# Tracing mutations at an antibody interface

The target was a DUF3718 domain-containing protein from Gammaproteobacteria.

Target sequence (residues written without a prefix): MIKPIMGMMFLSATSVVNATEHDRMTRYCTAHADMTSTVFGLRKVEGVSLASFISQVEASGKNLNSNTRYFFTHAYNVPIKYSKKQVFDSAYELCFSSYDSLVAKK

Starting antibody Fv (heavy chain H: and light chain L:, each numbered sequentially): VH: QVQLVQSGAEVKKPGSSVKVSCKASGGSFNKEILSWVRQAPGQGLEWMGGIIVIIDITNYAQKFQGRVTITADESTSTAYMELSSLRSEDTAVYYCARDALYYSSDTYRSTLALDIWGQGTTVTVSS VL: QSALTQPASVSASPGQSITISCTGTSSDVGRARSVSWYQQHPGKAPKLLIFDVSKRPSGVSHRFSGSKSGNTASLTISGLQAEDEADYYCASLGGKLILVFGTGTKVTVL

Predicted structure:
């Protein structure tokens, strides 16, 4: 009597739960990597400091949370000669490796 | 290709408000930087303001500060420009345009330019 | 912010070259390295011709060229053709990502 289906169904159920959480991580980190690459591009347009850029944002009436400041800082710390893709990839890896810490904050 | 399609023409009374929409298709809306530019009859182009969608930051020309509000709705891929306290001199064609971010080939600077334009929305303010 | 100054009109015969100036101050054109140019035919939306002072987007004729010296940017149209009859606008990117257009130049092909 052969019962390989139970093992496959258990793995499938586990995969669905992991896939849902992995999907949330992927969406979150893609959004923040896209944000980081955009800020990096704007850093290269005006040539202003991180402090100046943040001041402009906050003068518009926005308060930046610590996670957003973290990724803005990354956009300003990567080498200026990084490609858009290199910035995206480095921010995505940073986000994935720090995900639990980033989403635990309130 | 990214395309920008704007809402239809409007006729408004002085003192009222107008809200013009700009729907983006063919791209990733959240990555866009958008500007609003108007042109009164027989007049030149006038930048009103813009929005960096991904960080939800708006900038306005000083002339329009306090009367203009620019917003974006990522769920519908649509940007909006609302101009309040309308006057007859606000009669114009209103354009939305994508402010494309060009990374320099030498990799030490970038530039912005309005590479894709909506078809324009005529707003007429008359009593 | 004041608009950038352009001549109101320029005209020339087919085949000739014209240059359209765009003059600002040291606080806009002179300080901003990014200057763009737009062509607008009657009843139509503007079209990007030149970005970053002198670069052409794909599909724009090599007859259009741009330059900048001091507080003045220039657009040159060589080999003028009937379809070049349009309005032309410069724009300069200032601080805080504020864009300023020029006053516009009507080009007439005689």
């Amino acid at each position: 009597m052969i019962k390989p289906i139970m093992g496959m169904m258990f793995l499938s159920a586990t995969s669905v739960v992991n896939a849902t959480e992995h999907d949330r991580m992927t969406r979150y980190c893609t959004a923040h990597a896209d944000m980081t690459s955009t800020v990096f591009g704007l850093r290269k347009v005006e040539g202003v400091s991180l402090a100046s850029f943040i001041s402009q944002v906050e003068a518009s009436g926005k308060n930046l949370n610590s996670n957003t400041r973290y990724f803005f800082t990354h956009a300003y710390n990567v080498p200026i000669k990084y490609s858009k893709k290199q910035v995206f990839d480095s921010a995505y890896e940073l986000c994935f490796s720090s995900y639990d810490s980033l989403v635990a904050k309130k | 290709q990214v395309q920008l399609v704007q809402s239809g023409a409007e006729v408004k009374k002085p003192g009222s408000s107008v809200k013009v929409s700009c729907k983006a298709s063919g791209g990733s809306f959240n990555k866009e930087i958008l500007s609003w530019v108007r042109q009164a009859p027989g007049q030149g182009l006038e930048w009103m303001g813009g929005i960096i969608v991904i960080i939800d930051i708006t900038n306005y020309a000083q002339k329009f500060q306090g009367r203009v509000t620019i917003t974006a709705d990522e769920s519908t891929s649509t940007a909006y420009m609302e101009l309040s306290s309308l006057r007859s001199e606000d009669t114009a064609v209103y354009y939305c345009a994508r402010d494309a971010l060009y990374y320099s080939s030498d990799t030490y600077r970038s530039t912005l330019a309005l590479d894709i334009w909506g078809q324009g929305t005529t707003v007429t303010v008359s009593s | 912010q004041s608009a950038l100054t352009q001549p109101a009109s320029v005209s020339a015969s087919p085949g000739q070259s014209i240059t359209i100036s765009c003059t600002g101050t040291s606080s806009d054109v002179g300080r901003a390295r990014s200057v763009s140019w737009y062509q607008q035919h009657p009843g139509k939306a503007p079209k990007l011709l030149i970005f970053d002072v002198s670069k052409r987007p794909s599909g724009v004729s090599h007859r259009f060229s741009g330059s900048k010296s001091g507080n003045t940017a220039s657009l040159t149209i060589s080999g003028l053709q009937a379809e070049d009859e349009a309005d032309y606008y410069c724009a300069s990117l200032g601080g805080k990502l504020i864009l300023v257009f020029g006053t516009g130049t009507k080009v007439t092909v005689l």

All structures and binding effects here were computed, and none was tested experimentally.

## Round 1: H:I52M

As a variant of the parent sequence (the best design so far), H:I52M was predicted to bind more weakly. In CDR-H2, both isoleucine and methionine packed against L42 on a target helix. The contacts did not explain the loss, though the more flexible methionine may have cost more to hold in place.

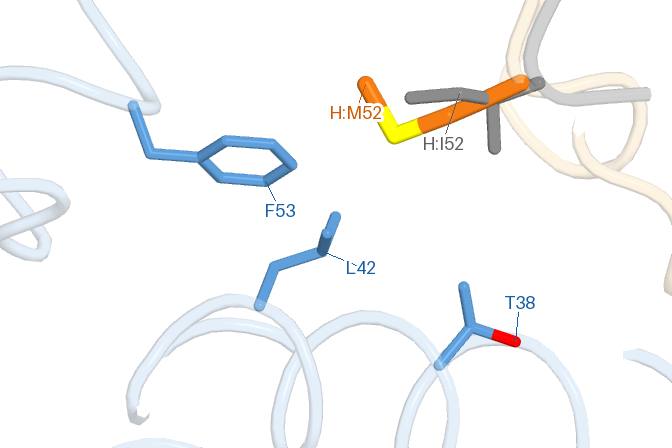
H:I52M near target T38, L42 and F53, with the old side chain gray, the new one orange and target residues blue. These views use one predicted model apiece and draw its polar contacts as dashes; some don't hold up in repeat predictions, and the text doesn't count them.

## Round 2: H:S110W

The H:S110W variant, set against the parent sequence, was a far weaker predicted binder. In CDR-H3, H:S110 had rested against K44, their backbones joined by a hydrogen bond. The variant could not be placed reliably on the target, suggesting that such a close approach left no room for tryptophan.

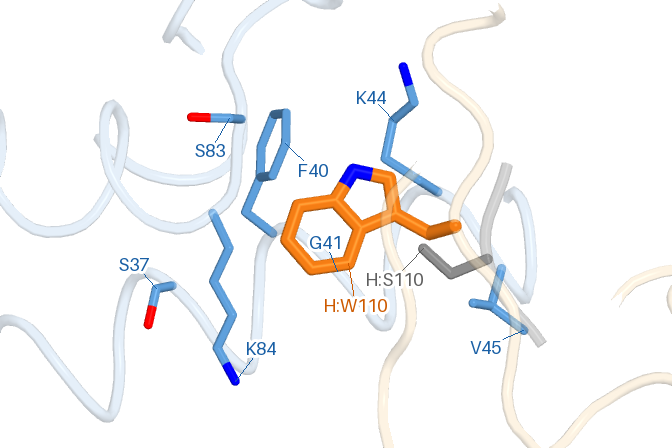
H:S110W with surrounding target residues, including G41, K44 and V45.

## Round 3: H:K31N

With H:K31N in the binder, predicted affinity fell sharply. H:K31, in CDR-H1, had packed against D34 and formed a salt bridge with it. Neutral asparagine gave no dependable binding arrangement, probably because it lacked lysine's charge and reach.

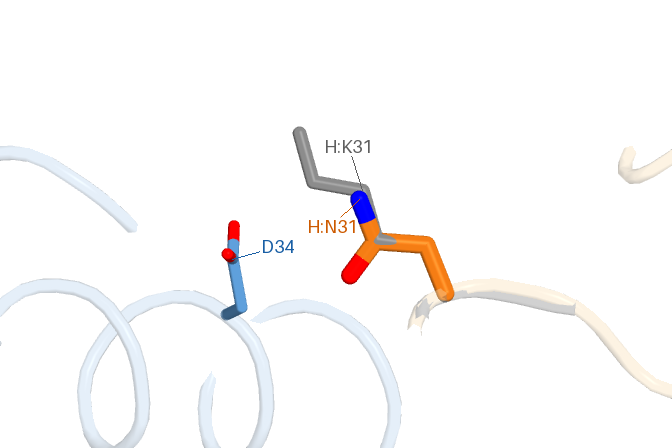
H:K31N near target D34, with the variant laid onto the parent's pose.

## Round 4: H:I57Q

As a variant of the parent sequence, H:I57Q was computed to be a weaker binder. The CDR-H2 isoleucine had touched target V57 and K62, whereas glutamine kept only V57. Although H:Y108 gained contact with I80, a polar amide seemed a poor match for the valine's nonpolar surface.

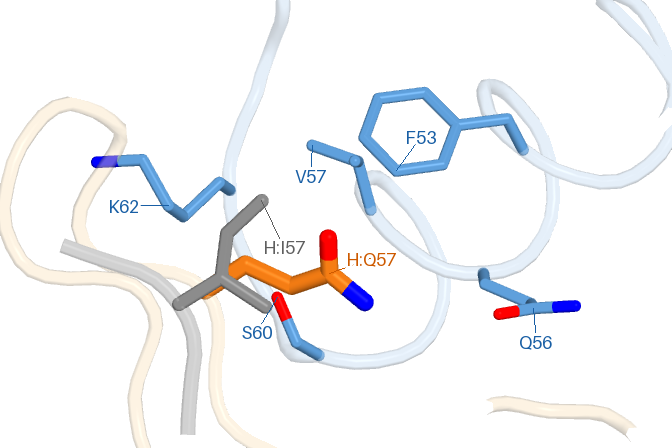
H:I57Q among target F53, Q56, V57, S60 and K62.

## Round 5: H:K31D and H:Y103D

The H:K31D and H:Y103D variant was expected to bind far more weakly than the parent sequence, and its position on the target was uncertain. H:Y103, in CDR-H3, had only grazed K44, while H:K31 had paired with D34. Placing an acid opposite that aspartate was the likelier problem, given round 3, but the two mutations were not separated.

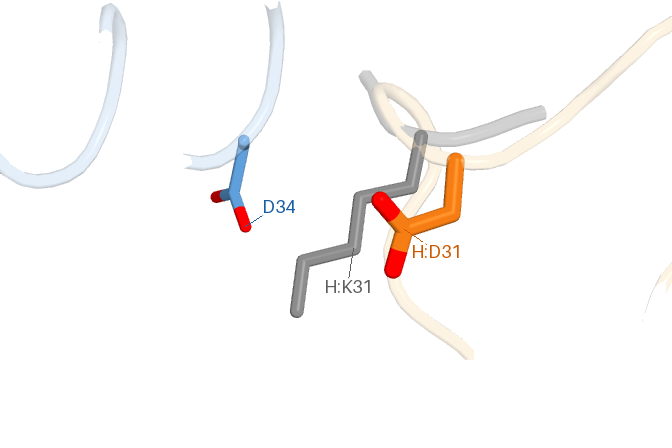
H:K31D near target D34, with the variant laid onto the parent's pose.

## Round 6: H:I57V and L:K96Y

When H:I57V and L:K96Y went in together, predicted affinity fell. The antibody also sat differently. H:V57 left target V57 and K62 and merely brushed T68, while L:Y96, in CDR-L3, met M35 in place of the lysine's partner, Q56. Either mutation could have driven the shift.

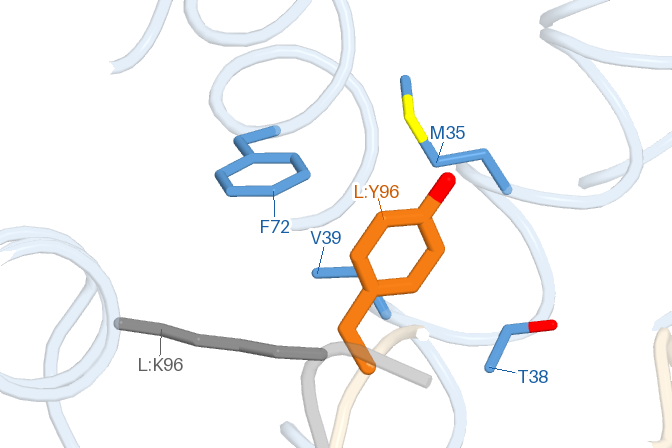
L:K96Y near target M35, T38, V39 and F72, with the old binder laid onto the new pose.

## Round 7: H:S110R and L:L97K

As a variant of the parent sequence, H:S110R with L:L97K was a much weaker predicted binder. No reliable complex emerged. Arginine put bulk and positive charge where serine had met K44, and lysine replaced a CDR-L3 leucine that had packed against hydrophobic L42 and V45. Either mismatch might have been enough.

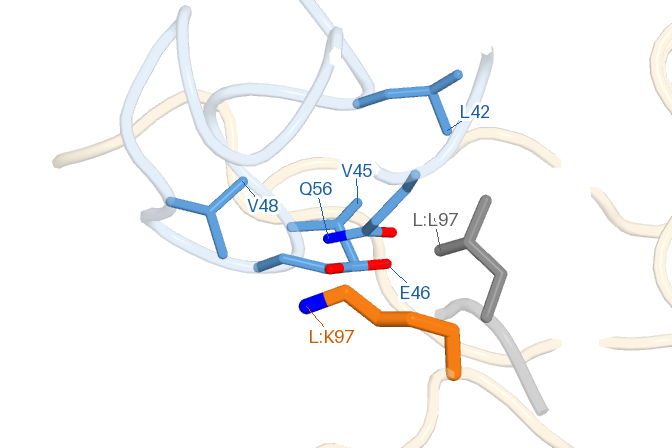
L:L97K near target L42, V45, E46, V48 and Q56, with the variant laid onto the parent's pose.

## Round 8: H:I55F

The H:I55F variant, set against the parent sequence, was modelled as a weaker binder. In CDR-H2, phenylalanine kept isoleucine's contacts with M35 and F72 and also reached V39 and F53. However, neighboring H:I54 lost T38, so the ring may have gained its contacts by displacing the loop.

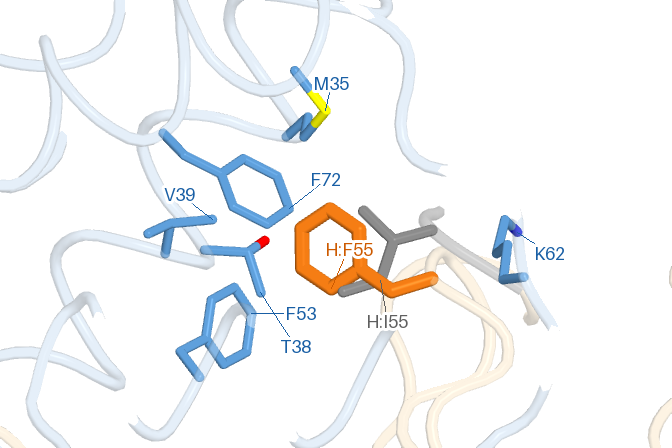
H:I55F among target M35, T38, V39, F53, K62 and F72.

## Round 9: H:T107D and H:S110A

With H:T107D and H:S110A in the binder, predicted affinity rose. In CDR-H3, threonine had made no lasting target contact, but aspartate formed a salt bridge and a backbone hydrogen bond with K44. Alanine preserved serine's packing and backbone bond to that lysine. Elsewhere, H:Y108 gained I80, and L:A32 in CDR-L1 gained E46.

The charge pairing was a plausible cause, though neither mutation was tested alone. Both were carried into the new parent sequence.

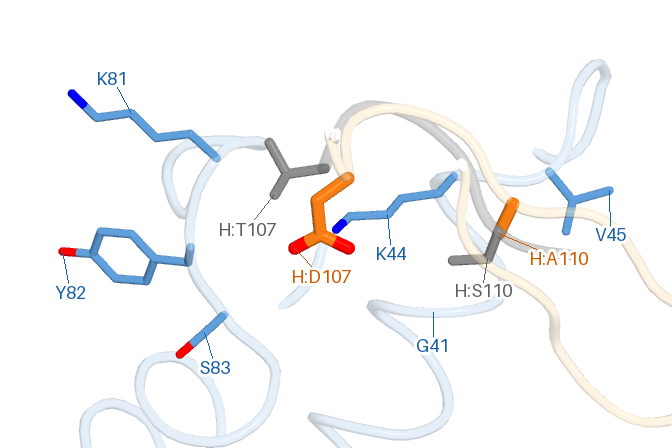
H:T107D and H:S110A near target G41, K44, V45, K81, Y82 and S83.

## Round 10: H:D107E

As a variant of the new parent sequence, H:D107E was predicted to bind far more weakly. Glutamate still touched K44 but lost aspartate's salt bridge and hydrogen bond. H:Y103 also lost K44, and H:Y108 moved from I80 and K81 to F40, G41 and K84. The charge was unchanged, so the extra methylene apparently upset the loop's fit.

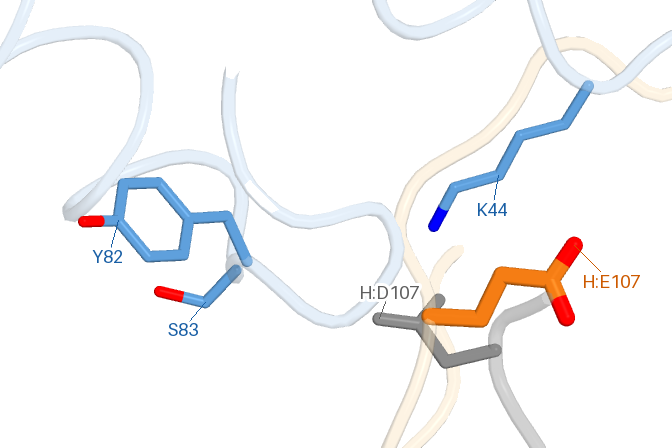
H:D107E beside target K44, Y82 and S83.

## Round 11: H:I52E

The H:I52E variant was a far weaker predicted binder than the parent sequence, in which H:I52 packed against L42 and F53. Glutamate left the antibody without a convincing placement, probably because burying a charge against those nonpolar residues was costly.

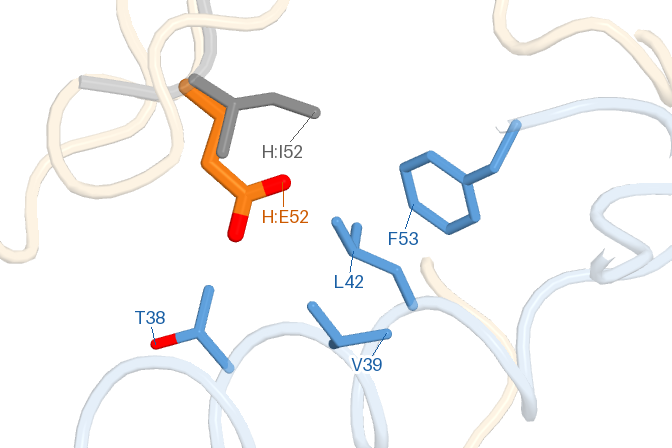
H:I52E near target T38, V39, L42 and F53, with the variant laid onto the parent's pose.

## Round 12: H:D56G and H:A110V

When H:D56G and H:A110V were introduced, expected affinity dropped steeply. In CDR-H2, H:D56 had held K62 through packing, a salt bridge and a backbone hydrogen bond, whereas glycine only skimmed S60 and K62. Valine touched G41 but gave up alanine's packing and backbone bond with K44.

Nearby, H:L101 lost G41, H:Y103 traded K44 for K84, H:Y108 lost I80, and H:I57 gained F53. With both lysine sites disturbed, the blame could not be apportioned.

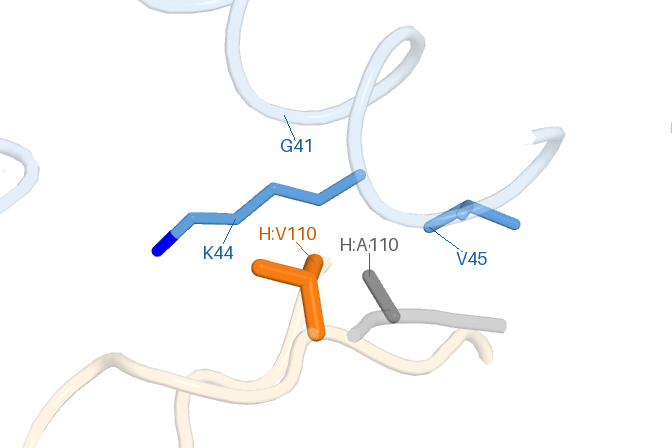
H:A110V beside target G41, K44 and V45.

## Round 13: H:Y103E

As a variant of the parent sequence, H:Y103E was a stronger predicted binder and was carried forward. Tyrosine had packed against G41 and K44, while glutamate formed a salt bridge with K44. H:D107 lost its bonds to that lysine, and L:A32 lost E46. The salt bridge had thus changed hands, perhaps because position 103 offered better geometry.

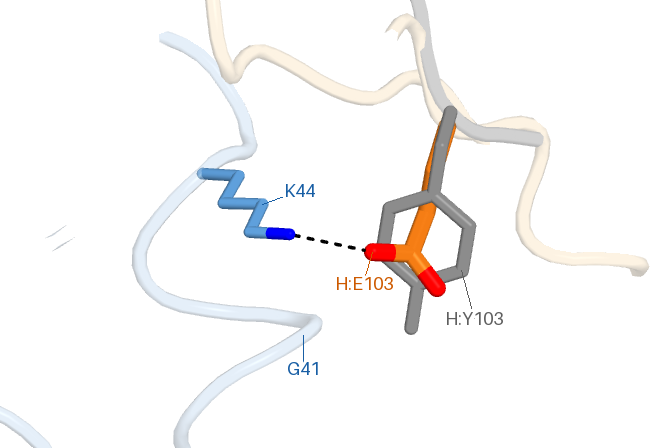
H:Y103E beside target G41 and K44.

## Round 14: H:Y108S and H:R109H

The H:Y108S and H:R109H variant, set against the updated parent sequence, was computed to bind more weakly. In CDR-H3, tyrosine had lain against the target loop residues I80 and K81, but serine made no steady contact. Arginine and histidine alike only grazed K44. Losing the ring was therefore the likelier cause, though it was not isolated.

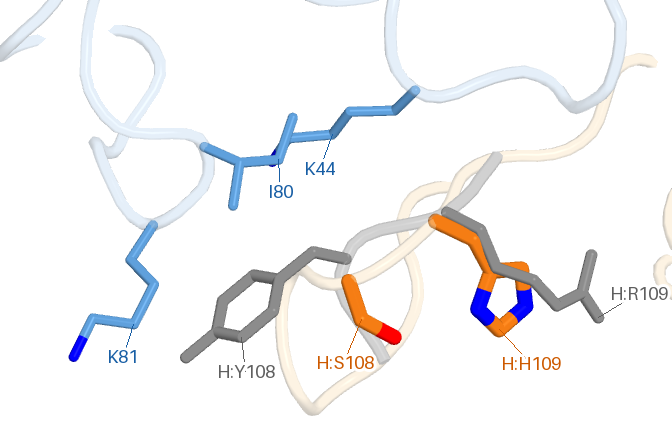
H:Y108S and H:R109H near target K44, I80 and K81.

## Round 15: H:I57M

With H:I57M in the binder, predicted affinity rose, and the mutation was kept. Isoleucine had by now been touching F53, V57 and F72, whereas methionine packed against Q56 and V57. H:I52 lost F53, and L:K96 lost a backbone hydrogen bond to Q56. These contacts did not account for the gain, though a flexible side chain less polar than glutamine may have fitted comfortably here.

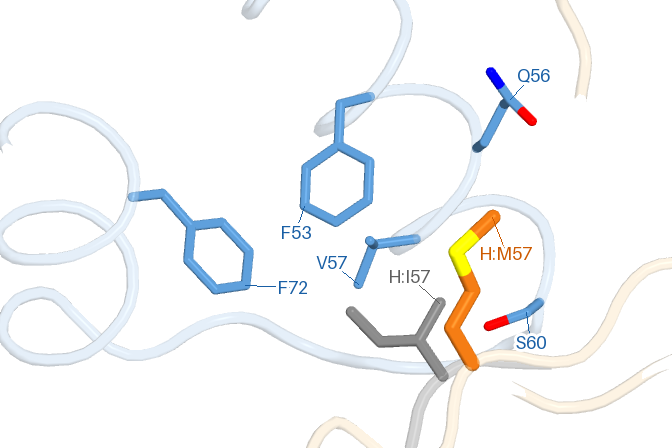
H:I57M among target F53, Q56, V57, S60 and F72.

## The resulting design

The best design carried H:I57M, H:Y103E, H:T107D and H:S110A. It was predicted to bind far better than the starting antibody, and its interface was modelled with confidence.

Final sequence: VH: QVQLVQSGAEVKKPGSSVKVSCKASGGSFNKEILSWVRQAPGQGLEWMGGIIVIIDMTNYAQKFQGRVTITADESTSTAYMELSSLRSEDTAVYYCARDALYESSDDYRATLALDIWGQGTTVTVSS VL: QSALTQPASVSASPGQSITISCTGTSSDVGRARSVSWYQQHPGKAPKLLIFDVSKRPSGVSHRFSGSKSGNTASLTISGLQAEDEADYYCASLGGKLILVFGTGTKVTVL

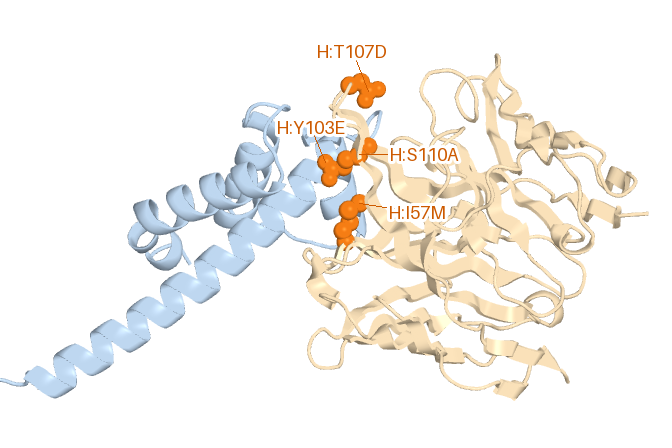
The final complex, with the target pale blue, the binder pale orange and side chains that differ from the start as orange spheres.

## What this target wants from a binder

The predictions favored complementary charges at three sites: H:K31 opposite D34, H:D56 opposite K62, and a well-placed acid opposite K44, finally H:E103. They also favored a small residue at H:110, serine or alanine, whose backbone could bond with that of K44.

Nonpolar packing supplied much of the rest. H:I54 and H:I55 covered the patch around M35, T38, F53 and F72, H:M57 met Q56 and V57, H:L101 lay against G41, and H:Y108 rested on I80 and K81. From the light chain, L:A32, L:K96 and L:L97 touched E46, Q56 and V48, respectively.

The predictions disfavored removing the positive charge at H:31, replacing H:I52 with methionine or glutamate, and putting phenylalanine at H:55, glutamine at H:57, glutamate at H:107 or bulk at H:110. Overall, they favored well-fitted side chains over merely larger ones.